# Reshaping a minibinder against a bacterial rhodanese domain

The starting design is a 78-residue minibinder that rests mainly through its second and third helices on the target, a bacterial rhodanese domain-containing protein.

Target sequence: MAVRTISRDELKGRLDRGEEVVLVETLGPGYFEDAHLPGAINIPHTEVEELAPGLLPDKAAPIVVYCSNRACQNSPQAAKRLASLGYENVYDYEEGKQDWIEAGLPTESGLAA

Starting design: QSGSVSLEELAEVLRKYKAYRPLRLRRRMMRRNGGRLSVEGFRGFFKYMKRTYRDNPRLIRHLERLLRRAERRKRRQQ

The two are predicted to dock like this:
Amino acid sequence: MAVRTISRDELKGRLDRGEEVVLVETLGPGYFEDAHLPGAINIPHTEVEELAPGLLPDKAAPIVVYCSNRACQNSPQAAKRLASLGYENVYDYEEGKQDWIEAGLPTESGLAA
Amino acid sequence: QSGSVSLEELAEVLRKYKAYRPLRLRRRMMRRNGGRLSVEGFRGFFKYMKRTYRDNPRLIRHLERLLRRAERRKRRQQ
């Protein structure tokens, strides 16, 4: 239903305080391999229904979805799909990966694990 | 449900192959789901692992075995 948003500073604050937040990059795997927020998992927005049950089993957990500038539509669509599946605490980090990188914050790369 | 997958068994496989990031995911699962994942959920997880750990065929084969076993169990309960 309603998709909440979260700013870079609030997201960073939660992570710095050690709060458990599940970060989800909603772009394709190539973009994820190139760079992603630390600890993020990759669920492309078109695969939410297939992947979420196994990767996001706690529907009450705080989940932050994000994309890049060109894929801002991906994260709001992913957030809507998650909400339709019953996820209760979904946030869209609308400014996305570009904003994070431009702020000088660290990223990870690769298949990672 | 008898067609589900034990998260403890999954965690043992992930540990065996040193797939540490999925172990963090398992910890989150254990807190919420009582330690089991449906066959459908595990199928999605397996697709994710095939993509993410494509360079570790032994891990992928072991996960596939778990999935196929769970699928056989689900068929029998019907």

The binder's Leu37, Phe45 and Tyr48 cover a patch formed by target Gly54 and Leu55, while its Met29 and Asn33 lie against target Pro57. Salt bridges surround this largely nonpolar center: binder Arg21 pairs with target Glu108, binder Lys47 with target Glu47 and Glu50, and binder Arg51 with target Glu47. Other binder arginines reach target Glu20, Glu33 and Asp58.

All structures and changes in binding described here come from computation, not measurement.

## 1. L25W and K47G

What happens when binder Leu25 grows to tryptophan and Lys47 shrinks to glycine?

Result: Predicted binding is much weaker. Leu25, in helix 2, only grazes target Leu55, whereas Lys47, in helix 3, pairs with target Glu47 and Glu50. The mutant cannot be placed reliably on the target. Lost salt bridges, a helix loosened by glycine or crowding by tryptophan could each contribute.

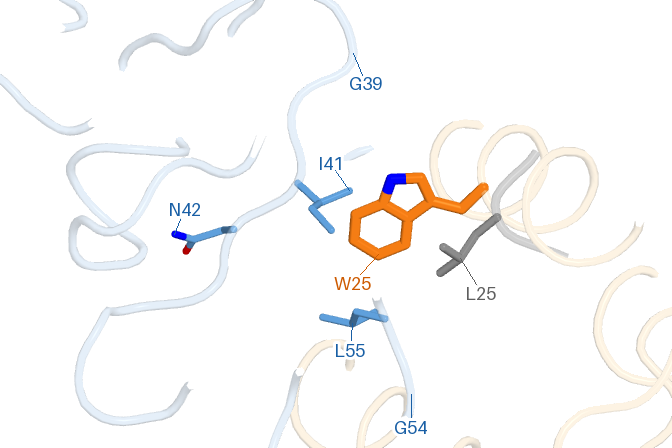
L25W near target Ile41, Gly54 and Leu55, with the old side chain gray, the new one orange and target residues blue. Each close-up shows one of several predicted models, with close polar atoms joined by dashes; the text goes by what most predictions agree on, which may be fewer bonds.

## 2. Q1S, T52V and N56K

How does the binder respond to replacements at loop residues Gln1 and Asn56, together with valine for Thr52 in helix 3?

Result: Computed binding goes down. Neither loop residue has a lasting contact to lose, and Thr52 just brushes target Leu111. No dependable bound arrangement emerges for the mutant, and the old contacts do not explain why.

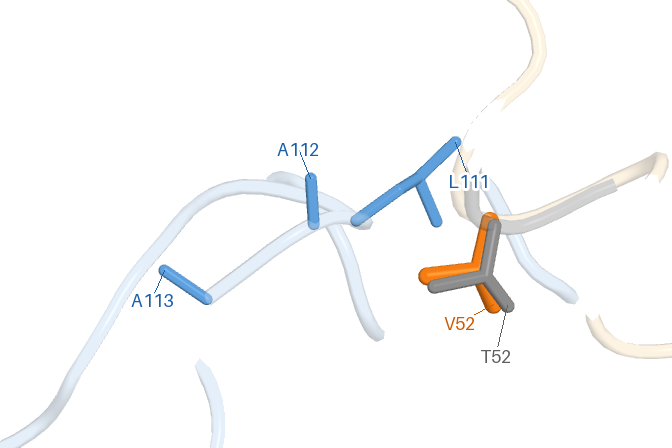
T52V beside target Leu111, Ala112 and Ala113.

## 3. R51W

What does tryptophan do in place of Arg51 in the binder's third helix?

Result: The replacement is predicted to be severely damaging. Arginine lies against target Pro29 and forms a salt bridge with target Glu47; with tryptophan, the binder's placement becomes uncertain. The site probably favors a flexible, positive side chain over a broad, neutral ring.

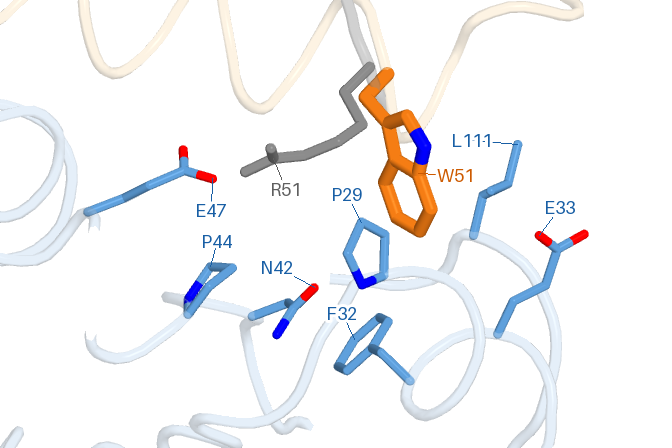
R51W among target Pro29, Phe32, Asn42 and Glu47.

## 4. R31K and F45A

What follows when binder Arg31 becomes lysine and Phe45 becomes alanine?

Result: Predicted affinity is far lower, and no convincing complex emerges. Arg31, in helix 2, pairs with target Glu20, and Phe45, in helix 3, covers target Gly54 and Leu55. Since lysine keeps the charge, the missing ring is the likelier cause, though neither replacement is tested alone.

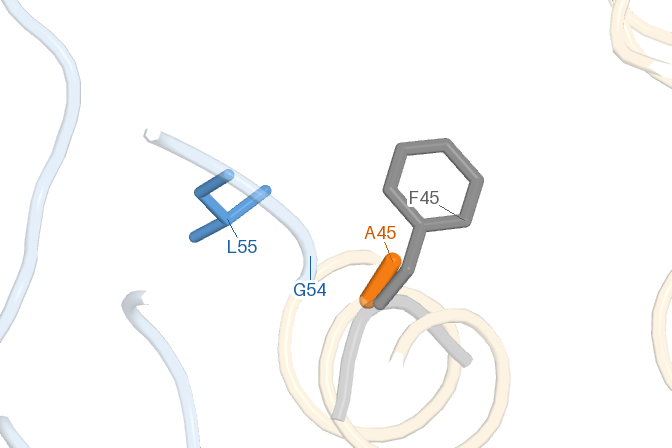
F45A opposite target Gly54 and Leu55.

## 5. R21A, R31M and Y48F

How does the binder fare with neutral residues for Arg21 and Arg31, and phenylalanine for Tyr48?

Result: Computed binding drops sharply, leaving the mutant's position unresolved. Alanine and methionine cannot reproduce the salt bridges from helix 2 to target Glu108 and Glu20. Phenylalanine keeps the ring of Tyr48, which meets target Leu55, but lacks its hydroxyl. These effects cannot be separated.

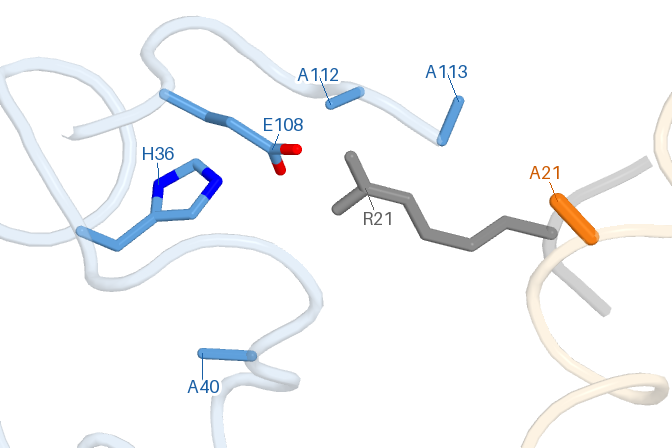
R21A, with the mutant laid onto the earlier design's pose, near target Glu108 and Ala113.

## 6. G41A

What comes of adding a methyl group at binder Gly41, in helix 3?

Result: Predicted binding is much stronger, and this mutant becomes the best design so far. Glycine only skims target Pro53 and Gly54, whereas alanine sits against Pro53. It plausibly fills a small gap and steadies the helix. Elsewhere, binder Arg21 gains contact with target Ile41 and binder Arg28 pairs with target Asp58, although binder Lys47 loses its bridge to target Glu47.

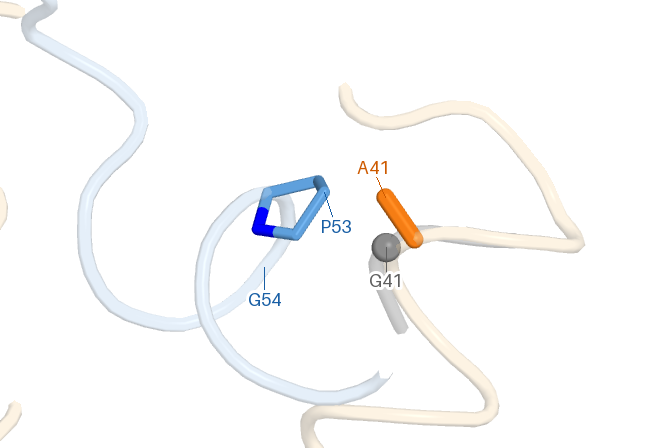
G41A next to target Pro53 and Gly54.

## 7. T52V

With Ala41 carried forward, what does valine alone do at binder position 52?

Result: Predicted affinity is much lower. Valine swaps threonine's hydroxyl for a methyl group and touches the same target residues, Leu111 and Ala112, so local contacts do not explain the drop. Farther away, binder Arg21, Leu25 and Leu37 lose touch with target Gly39, Val22 and Gly54, respectively.

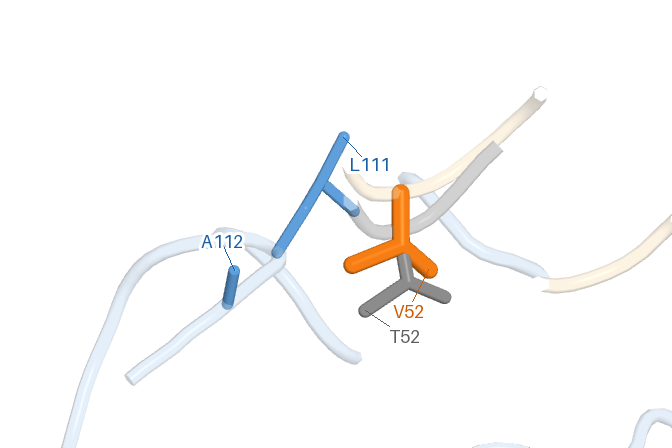
T52V alongside target Leu111 and Ala112.

## 8. R26S

What is the effect of shortening binder Arg26, in helix 2, to serine?

Result: Computed binding falls steeply. Arginine donates a hydrogen bond to the backbone of target Gly54 and leans on target Pro57. Serine does neither, presumably because it is too short. Binder Leu25 also parts from target Val22 and Ile41.

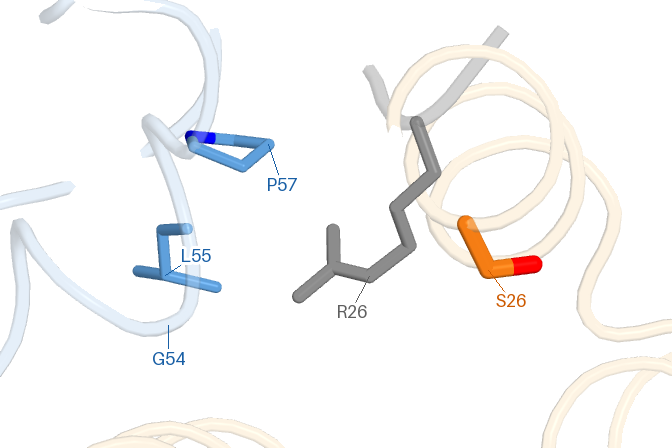
R26S near target Gly54, Leu55 and Pro57.

## 9. R21Y, R27N and R28L

What if three arginines in the binder's second helix become tyrosine, asparagine and leucine?

Result: The combination is predicted to be highly damaging. Arg21, Arg27 and Arg28 form salt bridges with target Glu108, Glu20 and Asp58, respectively, and none of their successors holds a stable contact. The binder shifts, and its Arg26 loses the hydrogen bond to target Gly54. Charge pairing may help keep this helix in position.

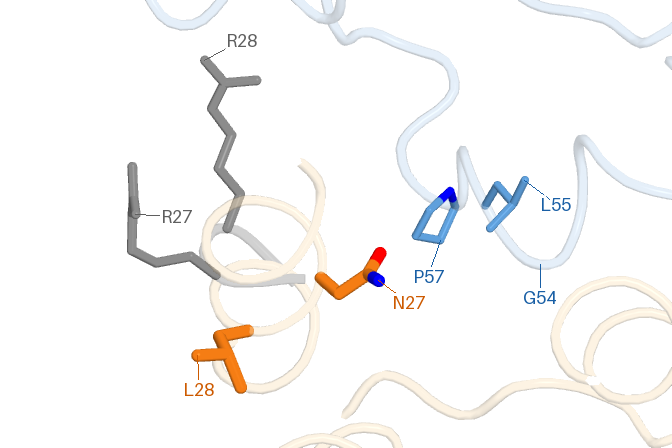
R28L and R27N, with the old binder laid onto the new pose, shown with target Gly54, Leu55 and Pro57.

## 10. R26Q and M29Q

How do glutamines behave at binder positions 26 and 29, about one helical turn apart?

Result: Predicted affinity is far higher, and both replacements join Ala41 in the best design so far. Gln26 keeps arginine's hydrogen bond to the backbone of target Gly54, though not its contact with target Pro57. Gln29 lies against Pro57, as methionine does, and adds a hydrogen bond to the backbone of target Asp58. Amides seem well matched to this exposed backbone, but neither replacement can be credited alone.

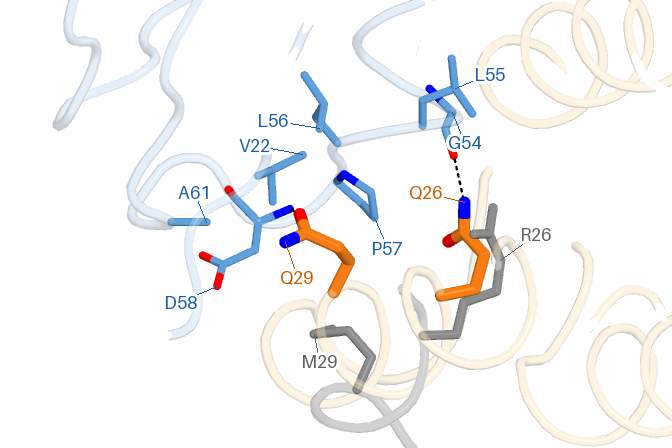
M29Q and R26Q, with the old binder laid onto the new pose, along target Gly54 to Asp58.

## 11. T52Y

What does a large aromatic side chain do in place of binder Thr52?

Result: Predicted binding is weaker. Threonine touches target Ala112, while tyrosine reaches target Pro29, Asn42 and Leu111 and forms a hydrogen bond with Asn42. The added contacts do not account for the decline; accommodating the ring may carry a cost.

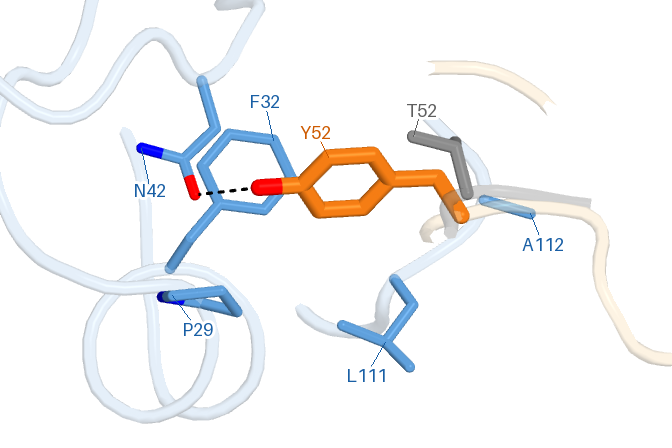
T52Y amid target Pro29, Phe32, Asn42, Leu111 and Ala112.

## 12. H62Q

What happens when His62, in the binder's fourth helix, becomes glutamine?

Result: The replacement is predicted to be tolerated, with binding essentially unchanged. Neither side chain engages the target consistently, which fits the neutral outcome. The best design so far keeps histidine.

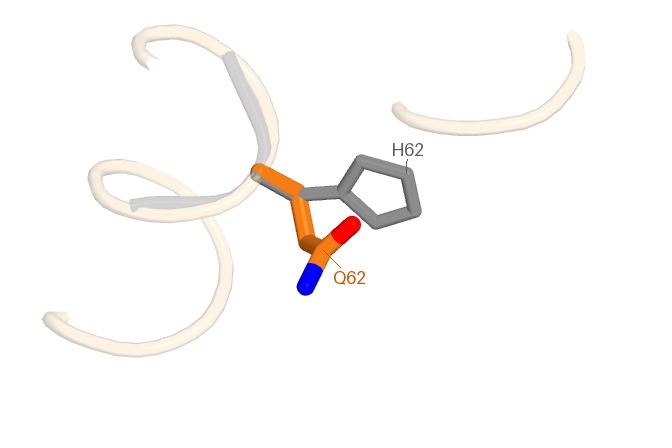
H62Q, with no target residue close enough to be drawn.

## 13. P22M, N33A and T52V

How does the binder fare with methionine and alanine in helix 2, combined with valine at position 52?

Result: Computed binding goes up, and all three replacements are carried forward. Met22 reaches target Leu55, where proline has no lasting contact, and removing proline may also help the helix. Ala33 retains asparagine's contact with target Pro57, and Val52 touches target Leu111 as well as Ala112. Binder Gln29 gains a hydrogen bond to the backbone of target Leu55. Because T52V alone is predicted to be very damaging in an earlier design, valine may not contribute to this gain.

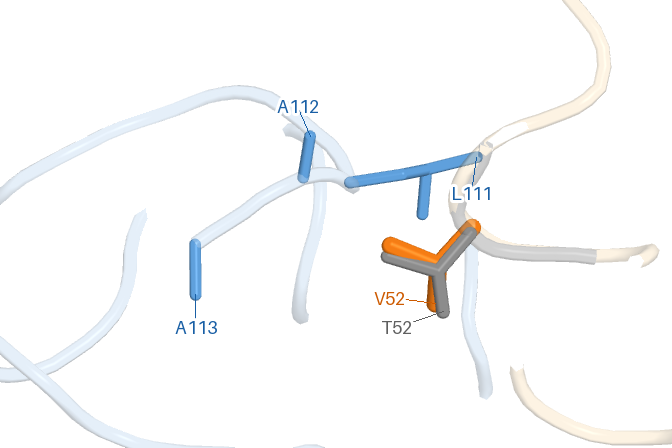
T52V close to target Leu111, Ala112 and Ala113.

## 14. Q26M and A33K

What follows from methionine at binder position 26 and lysine at 33?

Result: Predicted affinity is lower than for the best design so far. Met26 touches target Pro57 but cannot donate glutamine's hydrogen bond to target Gly54. Lys33 gives up alanine's contact with Pro57, and binder Leu37 leaves that proline too. Either replacement could be responsible.

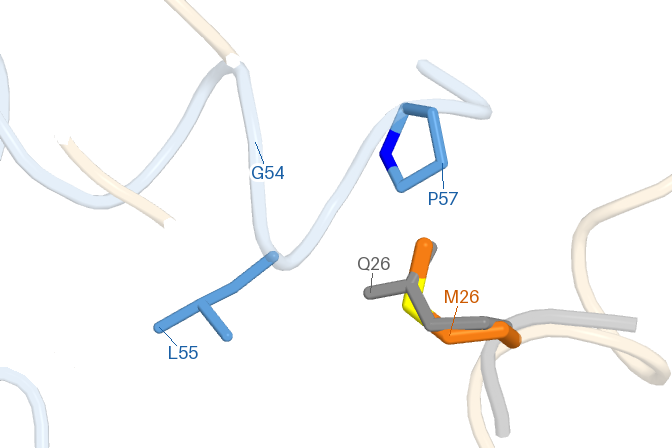
Q26M beside target Gly54, Leu55 and Pro57.

## 15. R21H, Q29K and K47A

What if the binder trades Arg21 for histidine and Lys47 for alanine, while taking lysine at position 29?

Result: Computed binding goes down a long way, and the mutant has no trustworthy placement. The replacements remove the side chains that pair with target Glu108, Glu47 and Glu50, along with the amide bonded to the backbone of target Leu55 and Asp58. Any of these losses might matter.

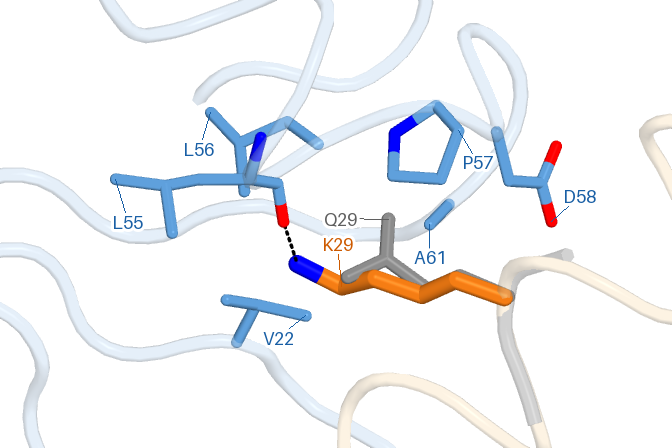
Q29K near target Val22 and Leu55 to Asp58.

## 16. R21Y, A33R and Y53M

How do tyrosine at binder position 21, arginine at 33 and methionine at 53 act together?

Result: Predicted binding is far weaker. Tyr21 forms hydrogen bonds with the backbone of target Gly39 and Ala40 but forfeits the salt bridge to target Glu108. Arg33 loses alanine's contact with target Pro57, and Met53 scarcely reaches target Ala112, where Tyr53 rests. Binder Arg51 also loses its bridge to target Glu47. The new hydrogen bonds apparently do not compensate.

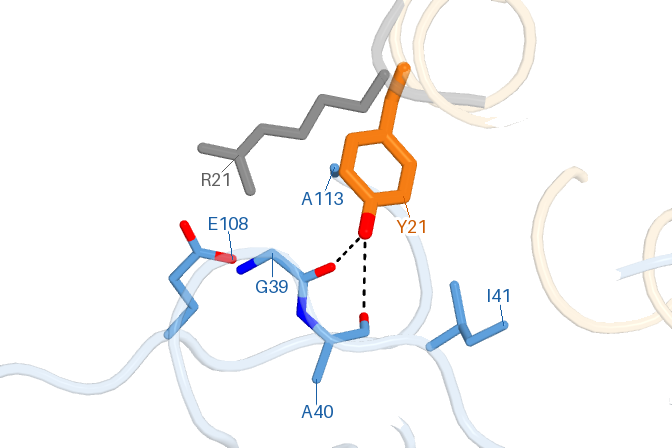
R21Y among target Gly39, Ala40, Ile41, Glu108 and Ala113.

## The final design and what the target favors

The best design overall is mutant 13, which carries P22M, R26Q, M29Q, N33A, G41A and T52V. Its predicted binding is much stronger than that of the starting design, and its interface is modelled with confidence.

Final design: QSGSVSLEELAEVLRKYKAYRMLRLQRRQMRRAGGRLSVEAFRGFFKYMKRVYRDNPRLIRHLERLLRRAERRKRRQQ

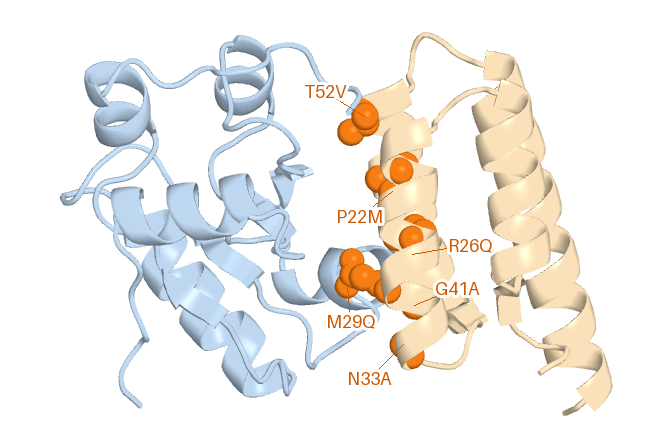
The final complex, with the target pale blue, the binder pale orange and side chains that differ from the start as orange spheres.

The predictions favor close coverage of the target from Pro53 to Asp58. Nonpolar and aromatic binder side chains supply much of it: Met22, Phe45 and Tyr48 on target Leu55, and Met30, Ala33 and Leu37 on target Pro57. Binder Ala41, against target Pro53, is the only replacement predicted to be advantageous on its own. The target's backbone here also offers hydrogen bonds, which glutamines at binder positions 26 and 29 are long enough to reach.

Around this center, the predictions favor positive side chains at binder positions 21, 47 and 51, facing target Glu108, Glu47 and Glu50, although only Arg51 is tested in isolation. They argue against serine at binder position 26, tryptophan at 51 and tyrosine at 52, and valine at 52 remains doubtful despite its place in the final design. Combined replacements also suggest avoiding long, charged side chains at binder position 33, the removal of the Phe45 ring and the loss of the surrounding salt bridges.